# Tuning a minibinder against NATD1, mutant by mutant

The target is protein NATD1 from mosquitoes (Culicidae).

Target sequence: MFPVSQVLSRSRYLTRLAKAEMCSGVLQIGHDPTQAEFSVHLNESKAFLSYRLDRKARVLSLDHTEVPAVFQGKGVGKKLVEAALQHAMQEDLKVKIYCDFALKYYRDNEAQLAGKIEYVPE

Starting minibinder sequence: DPEIEAALEVDRLLDEFWREVRRGGLDAMRRIMLVIRRIRRLARERGSRRLLRIAAILKAFHDIAYRLIREGRFTEEVYRELRREVIRLRERA

Modelled complex:
């Protein structure tokens, strides 16, 4: 949001207008390995965490998280990060974290995650 | 002067960014985040609100560029417009 000309923000504006209706009941985290993301959909809105998987190095890089306003107050960002970290644990992957939200989550929960997640500093 | 050095680093980063995106790489997006963290660390060490504002401007650039790249809408014209806005806002920080 914010430091962009009106031309560049037009798609966000249209997305917001198409959005206001909440008719979905259950917010479930989906995982699309082809798009390399974890996501939640609510009507036409989507919250997501994007990653990159380096199969040779066995590193999952958490690159970007986006949570539109319609998802605020529902803990969706936290759930997206938890899903990505759970995936790393299940697949025995090291984790690099580039996105701000995931980094804050990791730092806030570092004692709890110690020994479960192999965190790789940048 | 650390604030001058940070501004120069931002300039180099933005100059290189378009070439890297054209190659189809997302490494440029990750590198922006590392630069932002470095600037924030420097801002904390110096108590510099100006550096915090520069980091916020660069973060906004990152988020907007990321979305436009994903949507296939990140053109050279859009890049130049975003870069111009970053420079303008940074000069007013």
């Amino acid at each position: 949001m914010f430091p962009v000309s009106q031309v560049l923000s037009r798609s966000r504006y249209l997305t917001r207008l198409a959005k206001a209706e909440m008719c979905s009941g259950v917010l479930q985290i989906g995982h699309d390995p082809t798009q390399a993301e974890f996501s939640v959909h609510l009507n036409e809105s989507k919250a997501f965490l994007s990653y990159r998987l380096d199969r040779k190095a066995r590193v999952l890089s958490l690159d970007h998280t986006e949570v539109p306003a319609v998802f605020q107050g529902k803990g969706v960002g936290k759930k997206l990060v938890e899903a990505a970290l759970q995936h790393a644990m299940q697949e025995d992957l090291k984790v690099k974290i580039y996105c701000d939200f995931a980094l804050k989550y990791y730092r806030d929960n570092e004692a709890q995650l110690a020994g479960k997640i192999e965190y790789v500093p940048e | 002067d650390p604030e001058i050095e940070a501004a120069l680093e931002v300039d180099r980063l933005l100059d290189e960014f378009w070439r890297e995106v054209r190659r189809g790489g997302l490494d440029a997006m990750r590198r922006i985040m590392l630069v932002i963290r470095r600037i924030r660390r420097l801002a904390r060490e110096r108590g510099s609100r100006r550096l915090l504002r520069i980091a916020a401007i660069l973060k906004a650039f990152h988020d907007i560029a990321y979305r436009l790249i994903r949507e296939g809408r990140f053109t050279e014209e859009v890049y130049r417009e975003l870069r111009r806005e970053v420079i303008r806002l940074r000069e007013r920080a």

Structures and outcomes alike are computed, so a prediction, not an experiment, decides how each mutant fares.

## 1. Lysine to arginine at position 59

The mutation p.Lys59Arg changes a lysine on the binder's helix 3 that lies against the target's Asp100 and forms a salt bridge with it. Predicted affinity falls sharply, so the starting design remains the parent, the best design so far. The mutant cannot be placed reliably on the target. Since the charge is unchanged, arginine's longer reach and broader tip may be the problem.

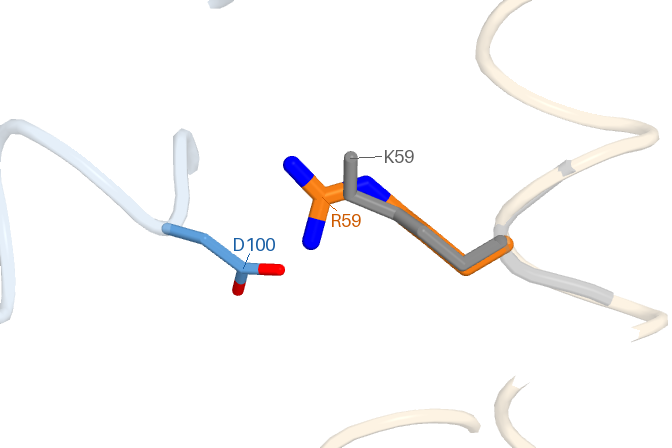
p.Lys59Arg overlaid on the parent's pose near target Asp100, with the old side chain gray, the new one orange and the target blue. These views use one predicted model apiece and draw its polar contacts as dashes; the description keeps to bonds found in a majority of the models.

## 2. Positions 40 and 82

This mutant pairs p.Arg40Tyr with p.Leu82Lys. Binder Arg40, on helix 2, also forms a salt bridge with target Asp100, while Leu82, on helix 4, has no lasting contact. Predicted affinity is essentially unchanged, and neither mutation is kept. Neither new residue engages the target, which suggests that the Arg40 bridge is dispensable.

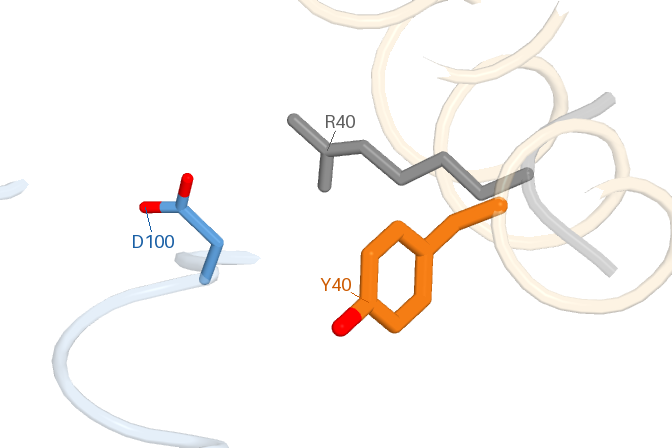
p.Arg40Tyr beside target Asp100.

## 3. Positions 37 and 70

Here p.Arg37Tyr joins p.Arg70Gln. Binder Arg37, on helix 2, hydrogen-bonds to the target backbone at Ile97 and Tyr98 and touches Leu103. Binder Arg70, on helix 3, pairs with the target's Glu37, rests on Phe48 and hydrogen-bonds to Ser50.

The mutant scores far below the parent and has no dependable binding mode. Disturbing two polar networks at once may be too much, though the loss cannot be assigned to either mutation.

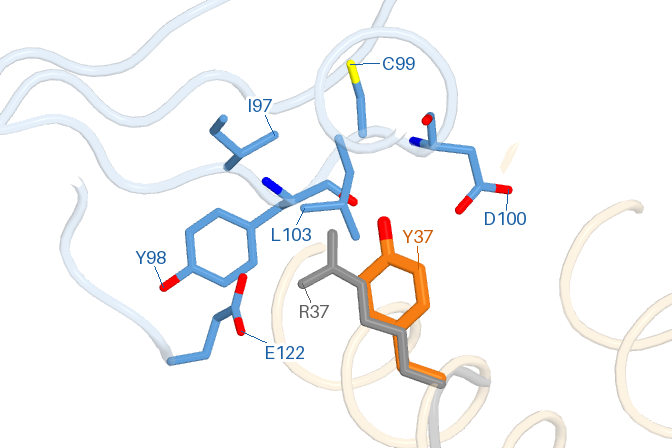
p.Arg37Tyr overlaid on the parent's pose, with target Ile97, Tyr98 and Leu103.

## 4. Positions 34, 40, 66 and 70

The mutations are p.Leu34Lys, p.Arg40Glu, p.Tyr66Arg and p.Arg70Gly. Besides two arginines already met, they replace binder Leu34, which touches target Tyr98 and Glu122, and binder Tyr66, which lies against target Phe48 and His64 and hydrogen-bonds to Ser50.

Together they are predicted to diminish binding greatly, leaving the complex uncertain. Plausibly, charged groups suit these aromatic patches poorly, and Glu40 repels the target's Asp100.

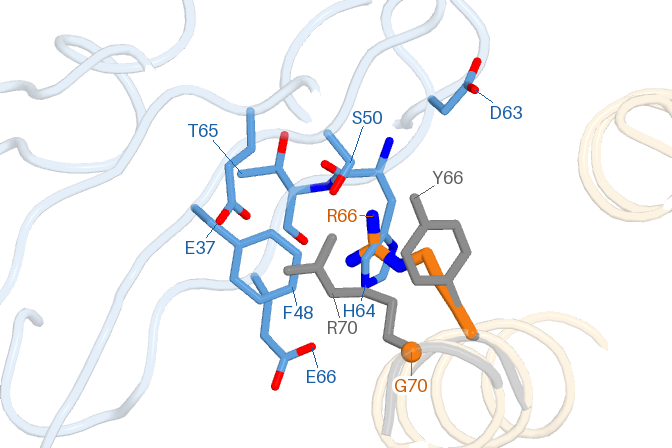
p.Arg70Gly and p.Tyr66Arg overlaid on the parent's pose, with target Glu37, Phe48, Ser50 and His64.

## 5. Four arginines

This mutant carries p.Arg30Tyr, p.Arg37Trp, p.Arg40Asp and p.Arg67Trp. Binder Arg30, on helix 2, forms a salt bridge with target Asp63 and presses against Tyr98 and the similarly charged Arg52. Binder Arg67 pairs with target Glu66, while Arg37 and Arg40 face the target's stretch from Ile97 to Leu103.

Predicted affinity is much lower, and no trustworthy pose emerges. Three bulky rings could crowd the interface, and an acid facing target Asp100 could add repulsion.

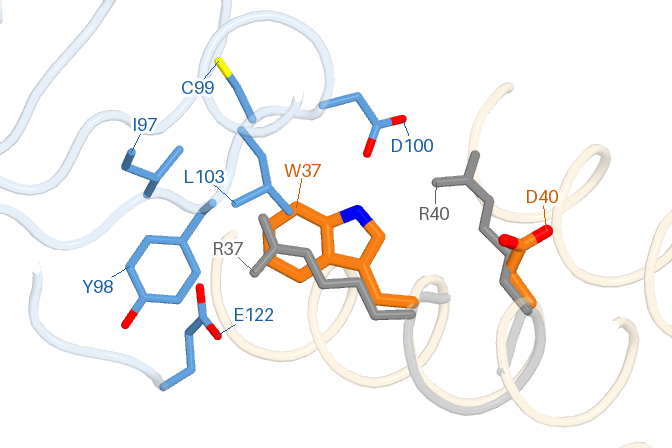
p.Arg37Trp and p.Arg40Asp overlaid on the parent's pose, with target Tyr98, Asp100 and Leu103.

## 6. Tyrosine to histidine at position 66

On its own, p.Tyr66His replaces the binder ring that contacts target Phe48, Ser50 and His64. The mutant ranks far lower, with its placement unresolved. Histidine is smaller and more polar, and probably cannot both cover the target's rings and reach Ser50 as tyrosine does.

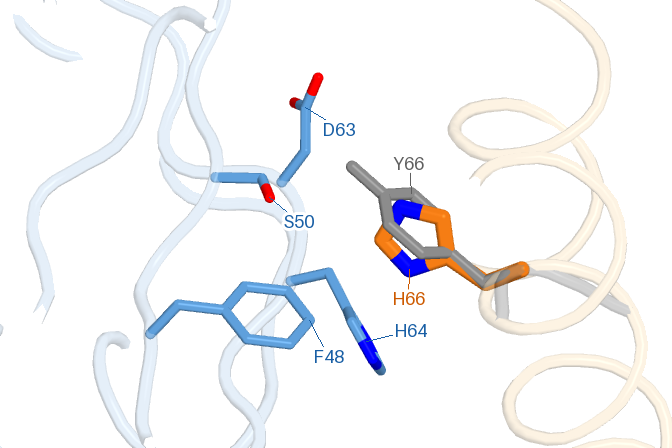
p.Tyr66His overlaid on the parent's pose, with target Phe48, Ser50 and His64.

## 7. Positions 30, 62, 73 and 89

Next come p.Arg30Gly, p.His62Tyr, p.Arg73Glu and p.Leu89Arg. Binder Arg30 pairs with target Asp63, and binder His62, on helix 3, leans on target His64. The binder's Arg73, in a loop, and Leu89, on helix 4, make no stable contact.

Predicted affinity drops steeply, and there is no reliable structure to inspect. Glycine may loosen helix 2 while offering no side chain for packing, but it is only one of four suspects.

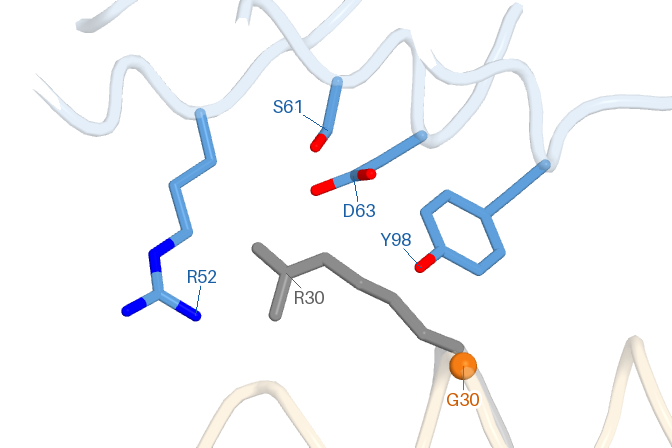
p.Arg30Gly overlaid on the parent's pose, with target Arg52, Asp63 and Tyr98.

## 8. Arginine to tyrosine at position 30

Now p.Arg30Tyr appears alone, where the arginine sits among the target's Arg52, Asp63 and Tyr98. It scores far below the parent, and its contacts are uncertain. A large, rigid ring may fit this spot badly. This mutation could be enough to explain mutant 5, which therefore says little about its other three.

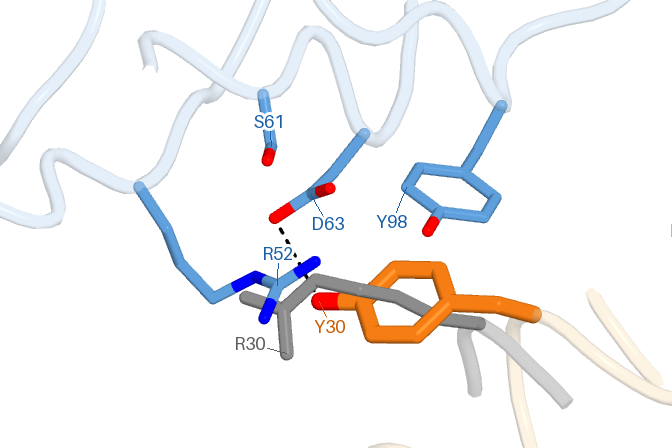
p.Arg30Tyr among target Arg52, Asp63 and Tyr98.

## 9. Position 70 and helix 4

The mutation p.Arg70His comes with p.Glu81Gln, p.Leu82Trp and p.Glu85Phe. Of the old residues, only Arg70 engages the target, at Glu37, Phe48 and Ser50, and it also lies near the target's positive Lys46.

The mutant ranks about level with the parent and is not kept. None of the new residues holds a contact, and binder His62 loses touch with target His64. Arg70 thus seems less important than its contacts imply, perhaps because repulsion from Lys46 offsets them.

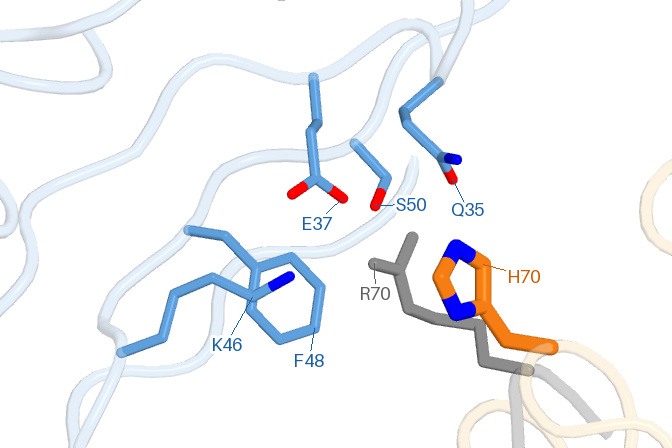
p.Arg70His with target Glu37, Lys46, Phe48 and Ser50.

## 10. Positions 27, 30, 66 and 78

This mutant combines p.Asp27Ala, p.Arg30Lys, p.Tyr66Asn and p.Val78Leu. Binder Asp27 and Arg30 form salt bridges with target Arg52 and Asp63, respectively. Binder Tyr66 covers target Phe48 and His64, and Val78 has no regular partner.

Predicted affinity is far lower, with no convincing complex. Given mutant 6, losing the tyrosine ring is a likely contributor.

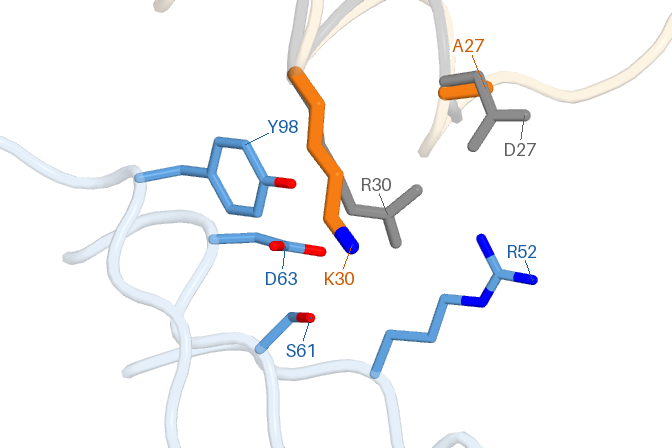
p.Arg30Lys and p.Asp27Ala overlaid on the parent's pose, with target Arg52, Asp63 and Tyr98.

## 11. Positions 30 and 73

Here p.Arg30Asp reverses the charge facing target Asp63, while p.Arg73Trp changes a binder loop residue with no lasting contact. The pair is predicted to diminish binding severely, and the pose is in doubt. Repulsion between the two aspartates is a reasonable guess, though the tryptophan cannot be ruled out.

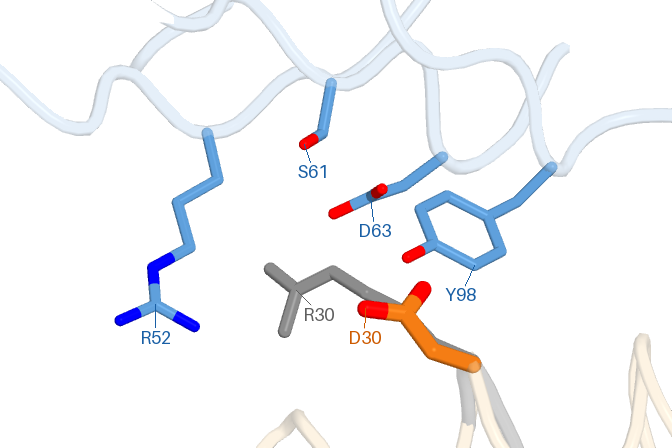
p.Arg30Asp overlaid on the parent's pose, with target Arg52, Asp63 and Tyr98.

## 12. Histidine to tyrosine at position 62

The single mutation p.His62Tyr enlarges the binder ring that touches target His64. Predicted affinity holds steady, and the parent stays. Tyr62 keeps the packing and adds a hydrogen bond to His64, for no evident gain. This tolerance suggests that the loss in mutant 7 stems from its other mutations.

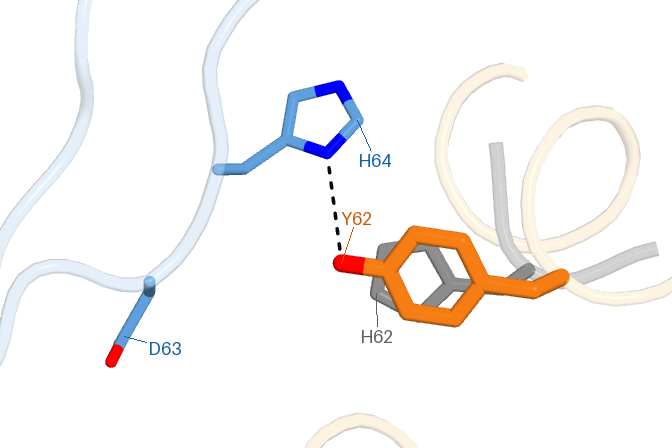
p.His62Tyr beside target Asp63 and His64.

## 13. Positions 30, 66, 73 and 82

The mutations are p.Arg30Val, p.Tyr66Val, p.Arg73Leu and p.Leu82Tyr. Only the first two replace contact residues, which meet the target around Asp63 and Phe48, respectively.

The mutant ranks much lower and finds no clear position on the target. Valine is a poor helix former and is probably too short to stand in for Tyr66, though neither effect is isolated.

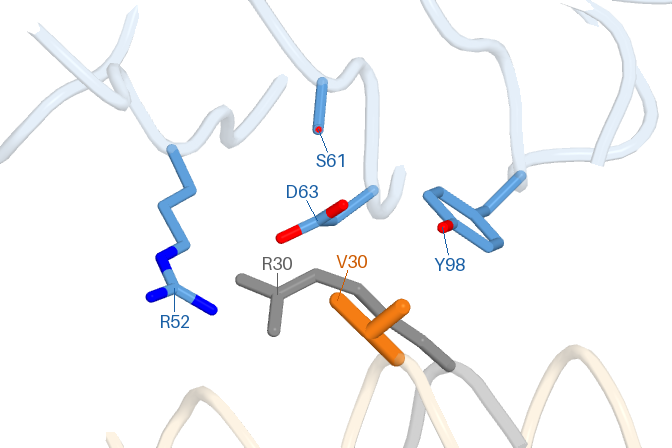
p.Arg30Val overlaid on the parent's pose, with target Arg52, Asp63 and Tyr98.

## 14. Positions 62 and 81

This mutant joins p.His62Asn, at the contact with target His64, to p.Glu81Met, at a helix 4 site without a target partner. Predicted affinity falls, though less than in the earlier losses, and the binding mode is uncertain. Asparagine may be too short to reach His64 as histidine and tyrosine do, but the methionine could also contribute.

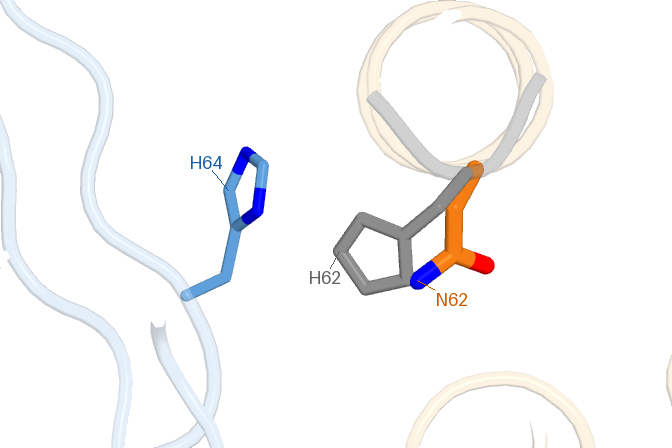
p.His62Asn beside target His64.

## 15. Positions 37, 73, 78 and 89

Here p.Arg37Lys accompanies p.Arg73Leu, p.Val78Lys and p.Leu89Met. Among the old residues, only Arg37 holds the target, through Leu103 and the backbone of Ile97 and Tyr98.

The mutant scores far below the parent, without a dependable pose. Lysine keeps the charge but lacks arginine's flat, multiply hydrogen-bonding tip, which may matter here. A charge at position 78 might also upset the binder's own packing.

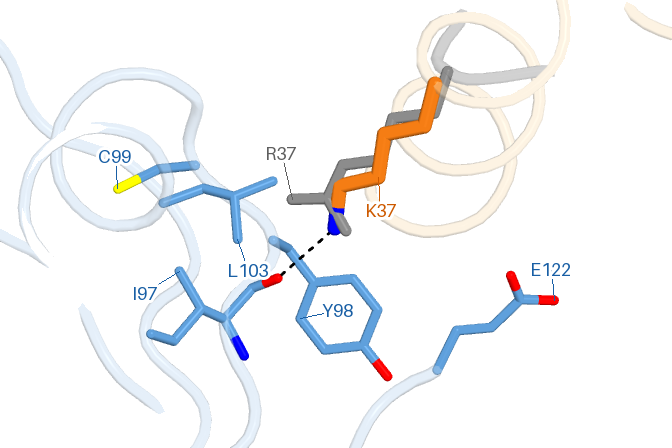
p.Arg37Lys with target Ile97, Tyr98 and Leu103.

## 16. Arginine to proline at position 30

The lone mutation p.Arg30Pro removes the arginine that pairs with target Asp63 and lies against Arg52 and Tyr98. Predicted affinity rises, and this mutant becomes the parent.

The binder shifts on the target, and Pro30 touches only Tyr98, so the salt bridge is evidently not essential. Proline's compact, nonpolar ring may suit Tyr98 in the new pose while removing a positive charge beside Arg52. Charge relief alone cannot be the reason, since the tyrosine, glycine, aspartate and valine mutants all rank far lower. Proline's unusual backbone constraint may be what favors the shift.

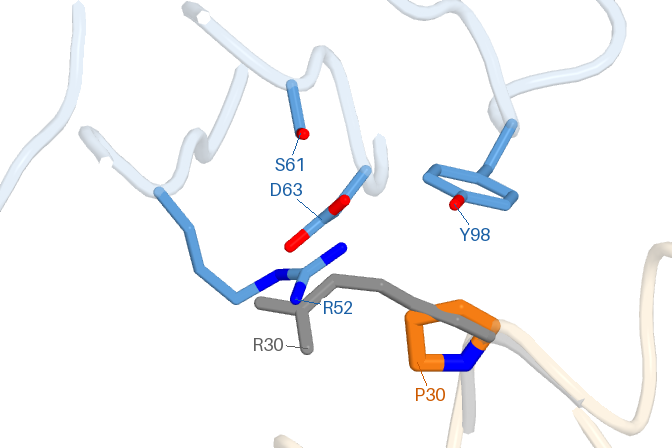
p.Arg30Pro among target Arg52, Asp63 and Tyr98.

## 17. Positions 19, 37, 70 and 88

The Pro30 parent receives p.Arg19Glu, p.Arg37Trp, p.Arg70Lys and p.Arg88Glu. In this parent, Arg37 bonds to the target backbone at Ile97 and Tyr98, touches Tyr98 and Leu103, and pairs with Glu122. Binder Arg70 still meets target Glu37, Phe48 and Ser50, while Arg19 and Arg88 have no stable contacts.

The set is predicted to boost binding, and all four mutations carry forward. Trp37 lies against target Tyr98, Cys99 and Leu103 and hydrogen-bonds to Asp100. Lys70 keeps the links to target Glu37 and Ser50, and binder Tyr66 now also presses on Ser50. Tryptophan's broad face and ring NH plausibly suit a largely nonpolar patch edged by an acid, although its share of the gain is not isolated.

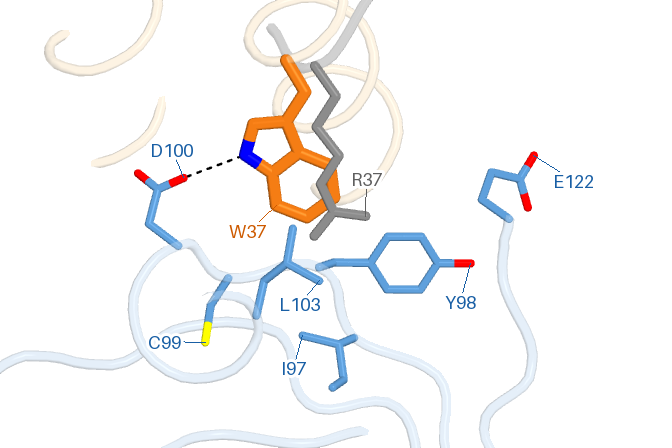
p.Arg37Trp with target Tyr98, Cys99, Asp100 and Leu103.

## 18. Positions 62 and 66

The mutations p.His62Leu and p.Tyr66Asp replace both binder rings that touch target His64, with Tyr66 also hydrogen-bonding to Ser50. Predicted affinity is far lower than the new parent's, so both are dropped. No reliable complex is modelled, but a short, charged aspartate seems a poor substitute for tyrosine, in line with every other mutant at position 66.

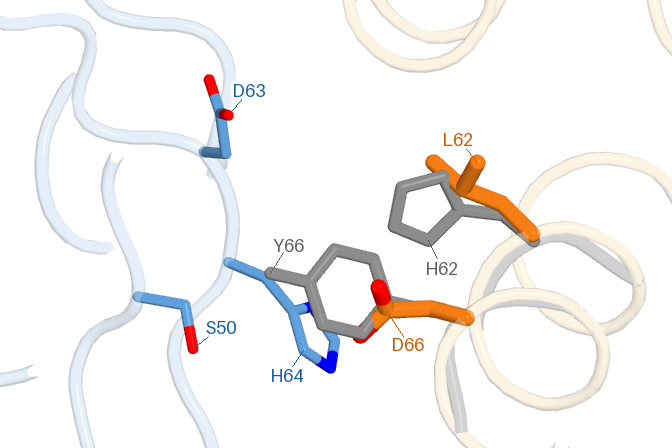
p.Tyr66Asp and p.His62Leu overlaid on the parent's pose, with target Ser50, Asp63 and His64.

## 19. Positions 62 and 67

This mutant combines p.His62Lys and p.Arg67His on helix 3. Binder His62 rests on target His64, and binder Arg67 forms a salt bridge with target Glu66.

It ranks higher than the parent, and both mutations are kept. Lys62 hydrogen-bonds to target His64, while His67 lies against target Phe48 and Glu66 and hydrogen-bonds to the latter. Elsewhere, binder Leu34 reaches target Tyr119 and Trp37 gains target Ile97 and Pro121, though Lys70 loses its bond to Ser50. The two mutations may together let both helices sit more snugly.

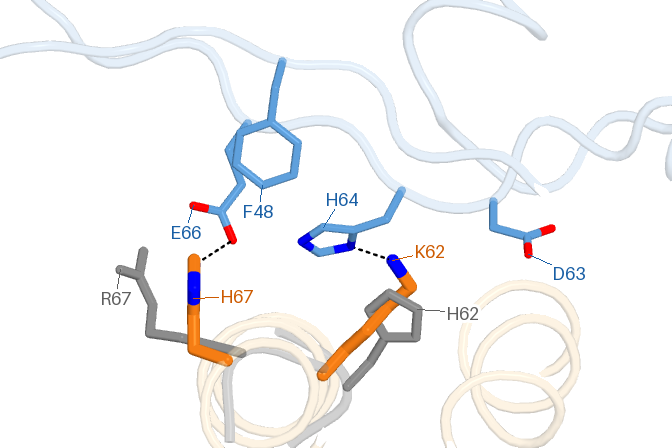
p.Arg67His and p.His62Lys with target Phe48, His64 and Glu66.

## The final design and what NATD1 wants

Mutant 19 is the best overall, with a confidently modelled interface and a predicted affinity far higher than the starting design's. It carries p.Arg19Glu, p.Arg30Pro, p.Arg37Trp, p.His62Lys, p.Arg67His, p.Arg70Lys and p.Arg88Glu.

Final sequence: DPEIEAALEVDRLLDEFWEEVRRGGLDAMPRIMLVIWRIRRLARERGSRRLLRIAAILKAFKDIAYHLIKEGRFTEEVYRELRREVIELRERA

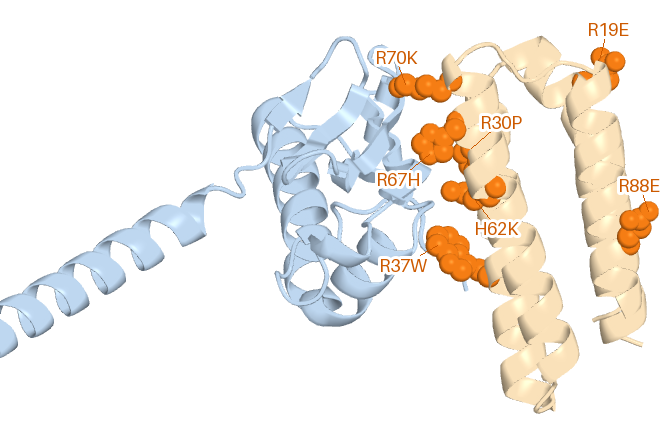
The whole final complex, with the target pale blue, the binder pale orange and the side chains that differ from the start as orange spheres.

On helix 2, the predictions favor a nonpolar cluster around the target's Tyr98, made of Pro30, Met33, Leu34 and a broad Trp37 that also hydrogen-bonds to target Asp100. Only the proline's benefit is shown in isolation. Charged binder residues line the rim: Asp27 meets target Arg52, Arg41 meets target Glu122, and the apparently replaceable Arg40 meets Asp100.

On helix 3, they favor keeping Tyr66, whose ring covers target Phe48 and His64 and which hydrogen-bonds to target Glu37 and Ser50 in the final model. Position 62 seems to need a polar side chain long enough to reach His64, and histidine at 67 fits against target Phe48 and Glu66. Position 70 is more forgiving, with lysine retaining the salt bridge to target Glu37.

The predictions argue against replacing Tyr66, against tyrosine at position 30 and, less firmly, against acids facing the target's Asp63 or Asp100. They also disfavor arginine at 59 in the starting design, even though Lys59 has no steady contact in the final one. Against this target, they appear to favor a side chain that fits over one that merely keeps the charge.